# Fitting a minibinder to a bacterial nucleoid DNA-binding protein

Let's begin with the surface the binder covers. It is a largely helical patch where leucine, methionine, alanine and valine side chains lie close together, with acidic residues around them. It belongs to our target, a bacterial nucleoid DNA-binding protein from Erysipelotrichaceae.

Here is the target: MPKYVSRESLVQAMIHDLGLSGKDAQDAVTLVFNELTDCLADNGTADIAGFGKFVLFHRKERMGINPVTGERIVIEASEFPKFKPSATLKKRCNECRVEK

And here is the starting design, a minibinder of 79 residues: SSAARVRAQRRRLKRMVPFVRRRLEERPEDLSPETRREFERGLAEVAEEADRADDEAAMRRARLKFALVAIFIVLALHS

Folding the sequences together gives this model.
Amino acid sequence: MPKYVSRESLVQAMIHDLGLSGKDAQDAVTLVFNELTDCLADNGTADIAGFGKFVLFHRKERMGINPVTGERIVIEASEFPKFKPSATLKKRCNECRVEK
Amino acid sequence: SSAARVRAQRRRLKRMVPFVRRRLEERPEDLSPETRREFERGLAEVAEEADRADDEAAMRRARLKFALVAIFIVLALHS
């Protein structure tokens, strides 16, 4: 039975469970994810105990080969976010593999 | 301005906290008394932090604390 969590599902839960207006519920959920985004954009770490960490992985500029043409190219430096699950989260995910 | 934004966010937090507190009071059977007291303490702390906040960084921390408390309440009600 697939469960689905989204910004909208959290917003709806805040409206129905907490009585927040749609605007207030949406702003609260948005704030959490904007803070995560701002933290990562500022090269920080967002550590959520029992769940995991969001970090930036920095790739340096380097030389590569165009796989189509064989020409040498410059691969530009880049940043991308990575999620590092906690041991607790990984354990929970693997519990579903024990014949249930 | 920065001061105007801080004042506007303080008013907003001070409005939202009572709504959430009222919902906790209306649903006493959904949470243990101990868990409910912890959430009510968290909401009181948000209100105090909002009152003390005098710049955007402090207000952002108060707003973030509110959002996290609200999310955890929702998660507790669903478990």

The binder's third helix lies against target M14, A28, L31 and V32, while its first helix covers target L18 and L20 and reaches D24 and D27. Every structure and outcome here is a computer prediction, with nothing measured at the bench. Each trial changes the best design so far, which we'll call the baseline.

## 1. L64V

So here's the deal with the L64V variant: it is predicted to bind the target better. On the binder's third helix, leucine rests against target V32 and E35, whereas valine meets L31 and E35. The shorter side chain may fit more comfortably while keeping the contact nonpolar. We carry L64V forward.

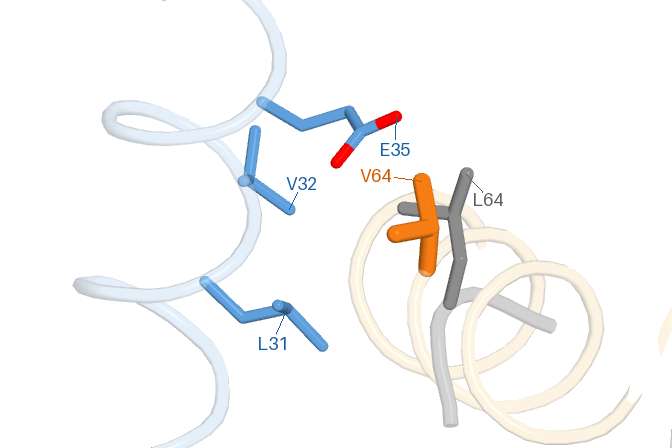
L64V beside target L31, V32 and E35, with the old side chain in gray, the new one in orange and target residues in blue. Dashes in these pictures mark polar contacts in a single prediction; the description keeps to bonds found in a majority of the models.

## 2. A70F

A70F versus the baseline, in predicted binding: a large advantage to the baseline. This third-helix alanine only grazes target M14 and L18, which might suggest room to grow. Yet with phenylalanine, the binder cannot be placed reliably. The gap is probably too small for a ring.

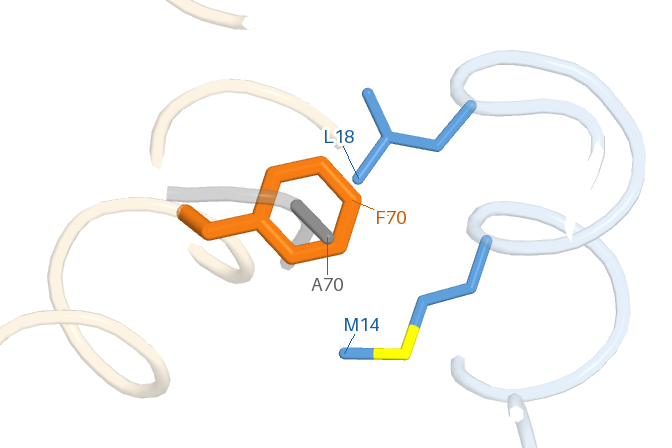
A70F with target M14 and L18.

## 3. A70F+I71Y

If the binder takes on A70F+I71Y, we expect its engagement with the target to be severely impaired. Binder I71 normally nestles against target M14 and V32, and this variant has no dependable bound arrangement. Since A70F does similar damage alone, we can't tell what the tyrosine contributes.

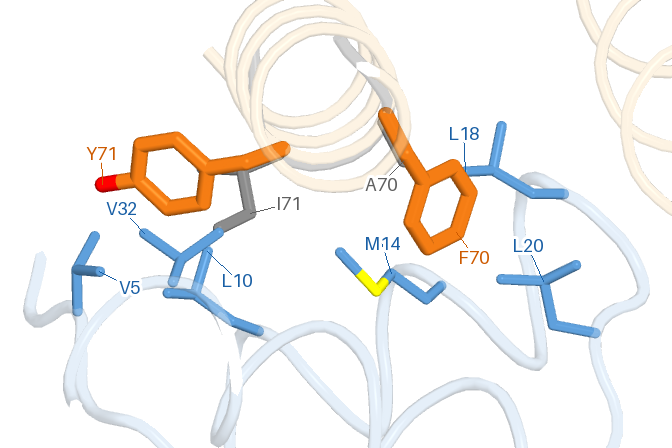
A70F+I71Y laid onto the earlier design's pose, near target L10, M14, L18 and V32.

## 4. A67G

Now the binder is changed by A67G, and what follows is a predicted gain in binding. Alanine, in the third helix, presses on target A28, while glycine just brushes M14, A28 and V32. But look at the neighbors: binder R60 gains contact with target L31, binder A70 with target M14, and binder I71 with target L10. Removing a methyl group seems to let the helix settle closer. A67G joins L64V in the baseline.

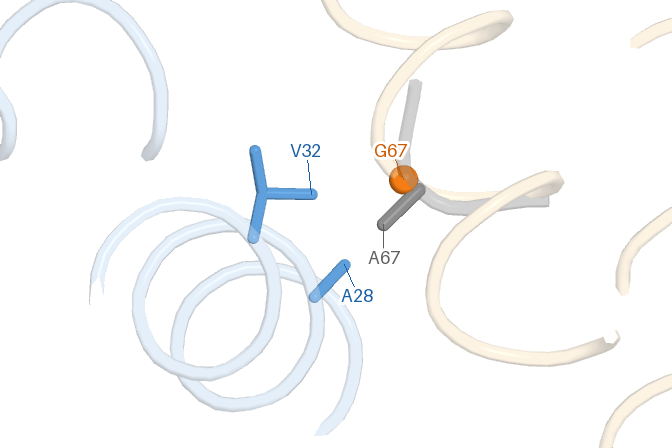
A67G with target A28 and V32.

## 5. F72H

Of the two, the baseline and the F72H variant, neither is predicted to be the better binder. The third-helix phenylalanine leans on I48 and F51 in the target's strands, whereas the more polar histidine only skims I48 and A49. That aromatic contact appears dispensable, but with no gain, F72 stays.

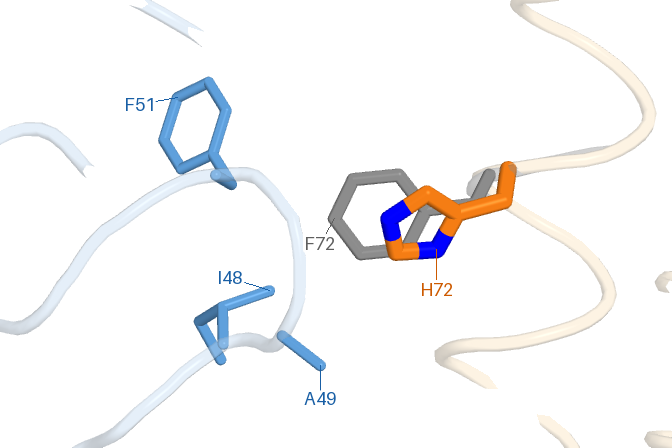
F72H near target I48, A49 and F51.

## 6. R63Q

Here's the story with R63Q: it is predicted to bind about as well as the baseline. Both arginine and glutamine reach from the third helix to target L31. A leucine offers no partner for a charge, which may be why a neutral side chain serves equally well. The baseline stands.

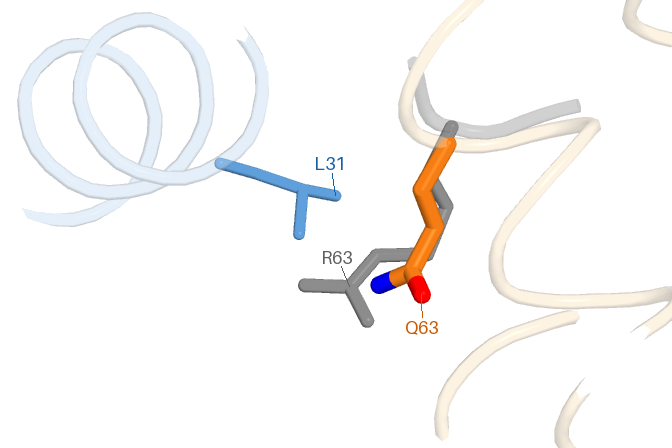
R63Q beside target L31.

## 7. L77I

L77I against the baseline, in modelled binding: a tie. Near the end of the third helix, either side chain lies against target D17. Moving the branch point apparently matters little here, and we keep the leucine.

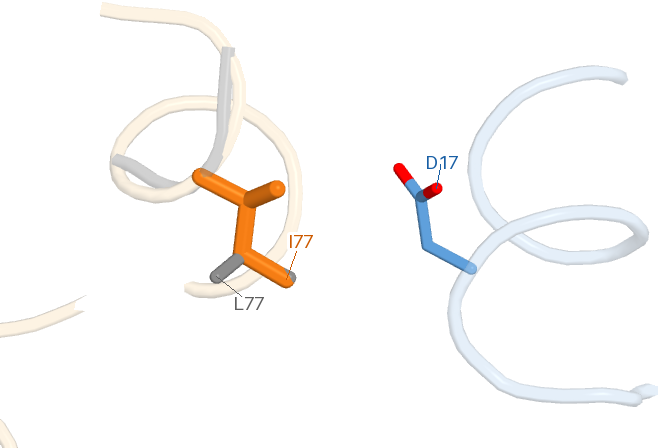
L77I next to target D17.

## 8. G67F+F72M

Give the binder G67F+F72M, and its engagement is expected to be greatly weakened. Methionine keeps position 72's contacts with target I48 and F51. At 67, a ring now bears on target A28 and L31, where glycine took up almost no room.

Elsewhere, binder E38 gains a hydrogen bond to the backbone of target G50, but binder R12 loses its salt bridge to target D27, and binder M16 leaves target D24. The ring plausibly wedges the partners apart, though this trial doesn't separate the changes.

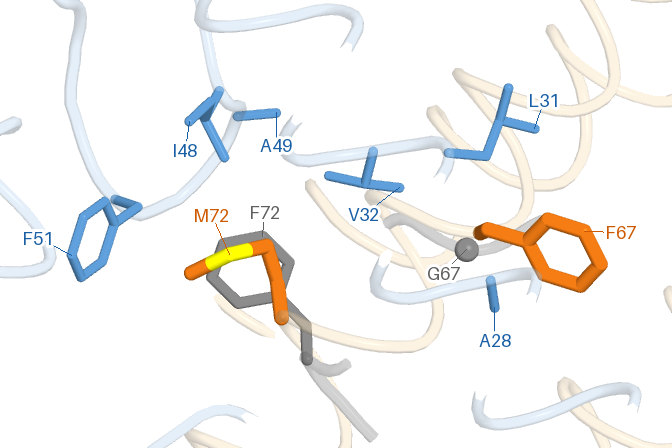
G67F+F72M with target A28, L31, V32, I48 and F51.

## 9. F19L+S79K

We change the binder by F19L+S79K, with no net effect on computed binding. On the first helix, F19 grazes target L18, and leucine grazes L18 and G19. At the binder's tail, serine brushes target K3 and R92, and lysine only K3. Both positions look peripheral, and neither change is kept.

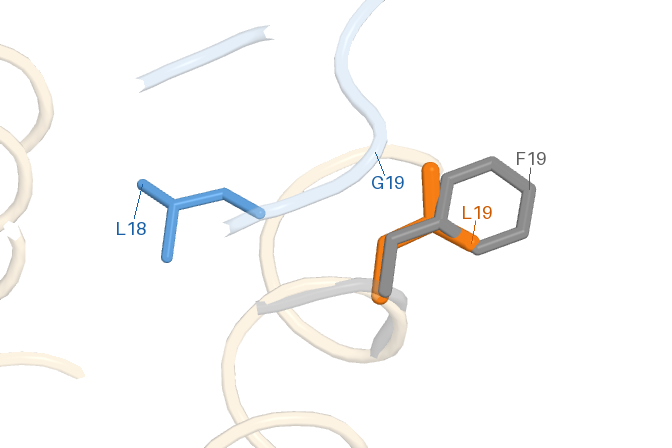
F19L near target L18 and G19.

## 10. H78S

Between the baseline and H78S, the prediction favors neither. At the end of the third helix, histidine makes a hydrogen bond to target D17, and its backbone makes one to target K3. Serine holds no lasting contact. Perhaps those bonds add little because water can satisfy the same groups. H78 remains.

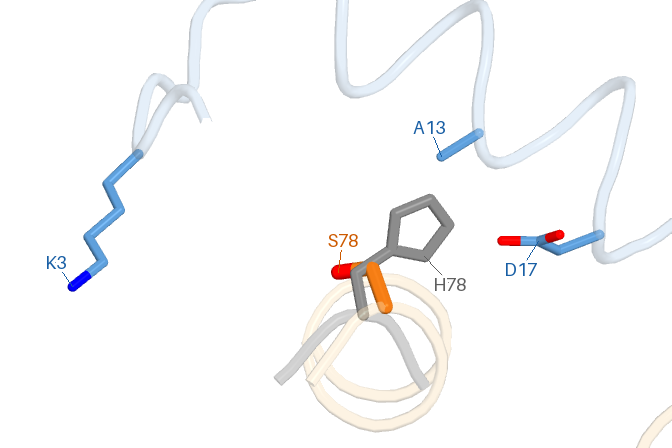
H78S with target K3, A13 and D17.

## 11. V64D

So here's the deal with V64D: it is predicted to bind far worse. Valine sits against target L31 and E35, and with aspartate no trustworthy complex emerges. A likely reason is that the carboxylate suits neither neighbor, since the leucine is nonpolar and the glutamate is also negative.

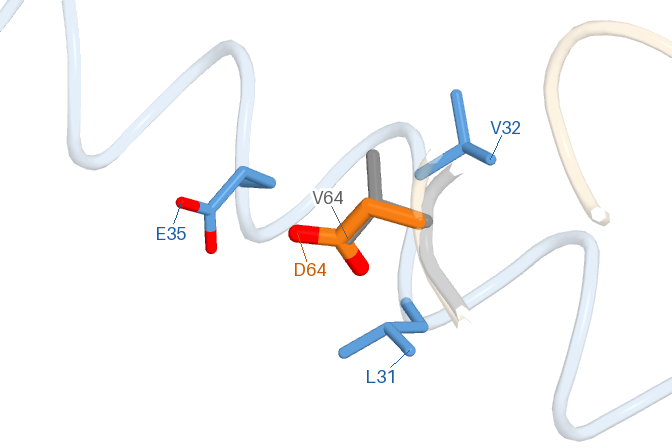
V64D laid onto the earlier design's pose, with target L31, V32 and E35.

## 12. V64R

V64R versus the baseline, in predicted binding: advantage to the baseline, by a wide margin. Arginine does form a salt bridge with target E35, but it gives up valine's contact with L31. With either charge faring badly, we can infer that this position prefers a compact nonpolar group, even beside an acid.

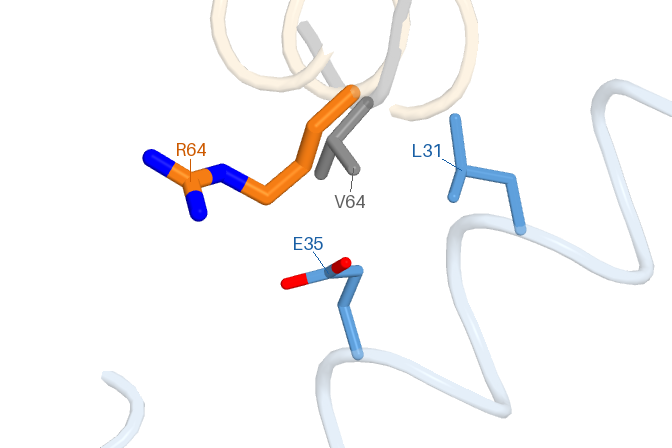
V64R beside target L31 and E35.

## 13. R12N

If the binder takes on R12N, its engagement is expected to be preserved. This first-helix arginine forms salt bridges with target D24 and D27, but also sits near the positive K23. Asparagine simply hydrogen-bonds to D24, and binder R23 loses its bond to the backbone of target D17. Relief from repulsion may offset the lost attraction. We stay with R12.

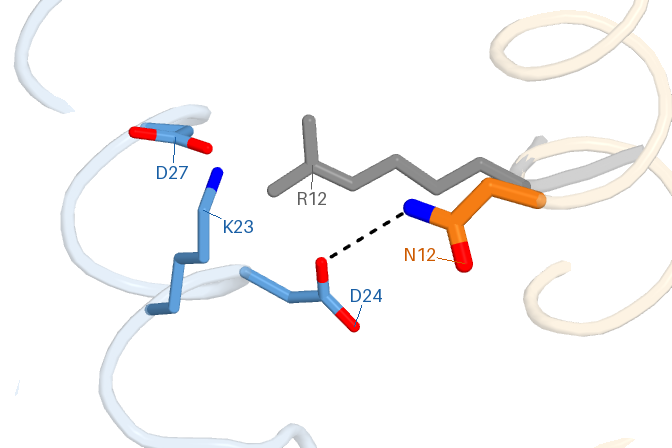
R12N with target K23, D24 and D27.

## 14. R23Q+V64A

The binder is changed by R23Q+V64A, and predicted binding comes out about level. On the first helix, glutamine keeps arginine's contact with target L18 but lets go of D17, backbone hydrogen bond included. Alanine at 64 still reaches target L31 and E35, while binder R12 loses its bridge to target D27 and its closeness to K23. A small nonpolar residue at 64 seems acceptable, at least in this pairing. Neither change is kept.

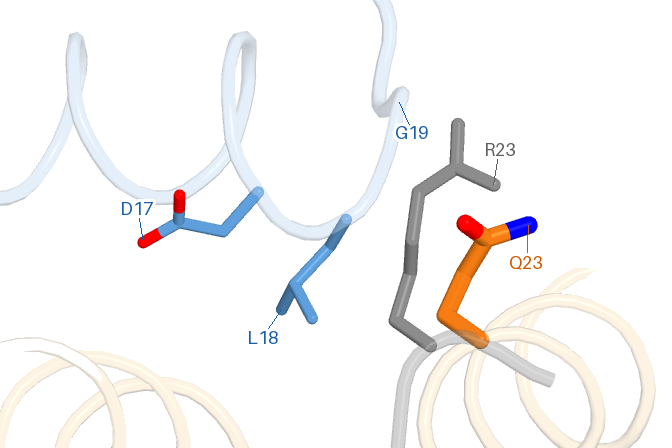
R23Q near target D17, L18 and G19.

## 15. L68F

Which is the better binder, the baseline or L68F? By prediction, neither. The third-helix leucine touches target V32, and phenylalanine extends to L36 and I48 as well. However, binder R60, F72 and L75 lose contact with target L31, F51 and V5, respectively. The gains and losses may cancel, and L68 stays.

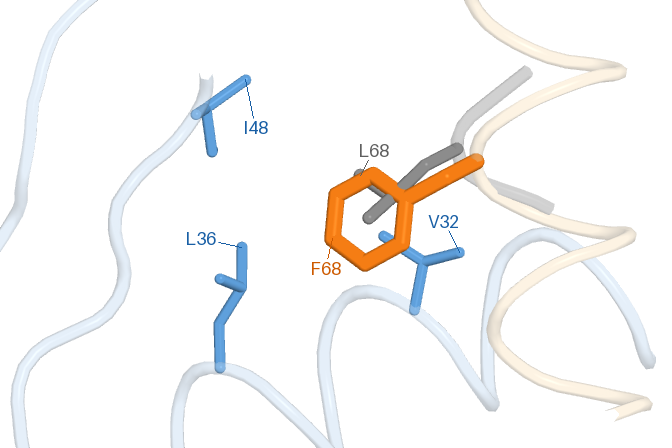
L68F with target V32, L36 and I48.

## 16. V74F

Here's how it goes with V74F: modelled binding is much worse. This third-helix valine tucks in among target A13, M14 and L18. With phenylalanine, the binder's placement becomes uncertain, so we have no new contacts to read. The ring probably overfills a space that suits valine.

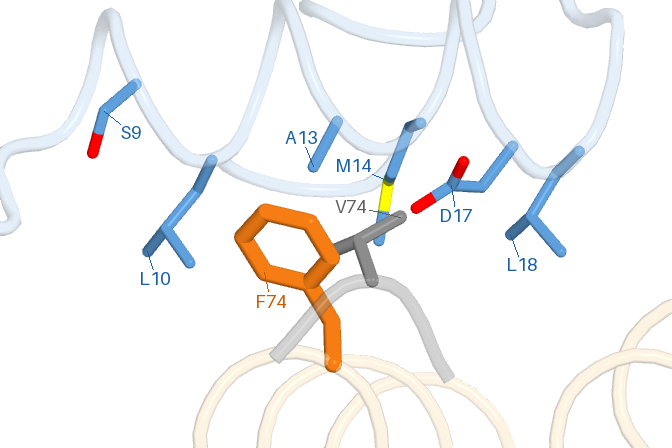
V74F amid target L10, A13, M14, D17 and L18.

## 17. G67E

G67E against the baseline, in computed binding: the baseline leads by a long way. Glycine lies close to target M14, A28 and V32, and the glutamate variant finds no convincing position on the target. It would presumably force both bulk and charge into a tight, nonpolar spot.

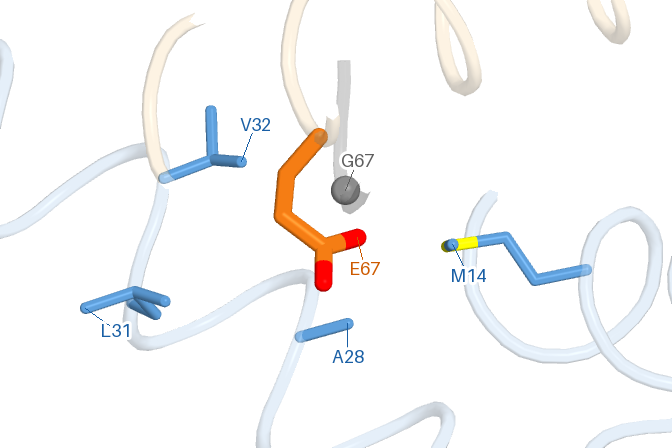
G67E with target M14, A28, L31 and V32.

## 18. F19N+R63Q

If the binder takes on F19N+R63Q, its engagement is expected to be enhanced. Asparagine at 19 only brushes target L18, as phenylalanine did, and glutamine at 63 keeps the contact with target L31. Binder R60 even loses its salt bridge to target E35, so the contacts don't explain the gain. R63Q alone was a tie, which points to F19N or to the combination. Both changes enter the baseline.

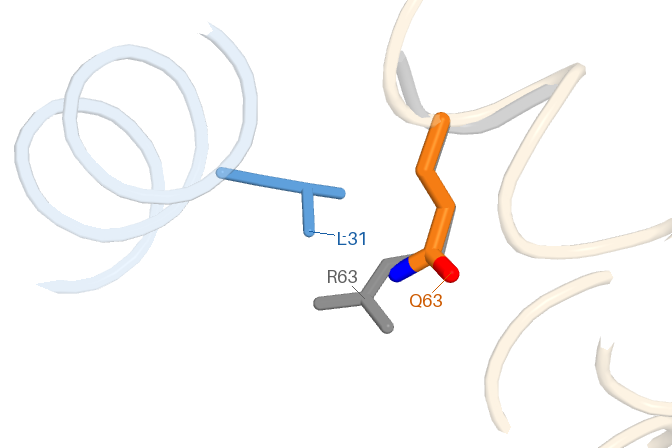
R63Q alongside target L31.

## The resulting design

The best design overall carries F19N+R63Q+V64 in place of L64+A67G, and it is predicted to bind far better than the start, with a confidently modelled interface.

Its sequence is: SSAARVRAQRRRLKRMVPNVRRRLEERPEDLSPETRREFERGLAEVAEEADRADDEAAMRRAQVKFGLVAIFIVLALHS

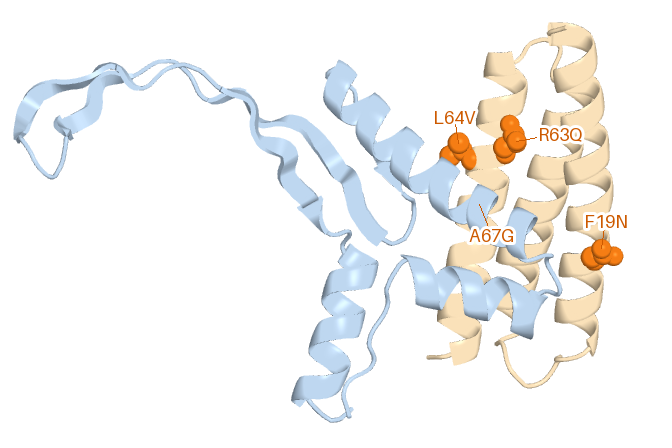
The whole final complex, with the target in pale blue, the binder in pale orange and the side chains that differ from the start as orange spheres.

## What this target wants

So what should you take away? The predictions favor a closely fitting, nonpolar face on the binder's third helix. That means a compact residue such as valine at 64, glycine at 67, alanine at 70 and valine at 74, with L68 and I71 against target V32. Binder F72 and L75 extend that face, while M16, V20 and F66 cover target L18 and L20.

Around this core, binder R12, R15 and R27 pair with target aspartates. The edge looks more forgiving, since changes at binder 12, 72, 77 and 78 leave predicted binding about level, and the predictions favor neutral polar residues at 19 and 63 together.

What they disfavor is charge at binder 64, an aromatic ring at 70 or 74, and a large side chain at 67. On this surface, a faint contact need not mean spare room, so consider a smaller side chain before a larger one.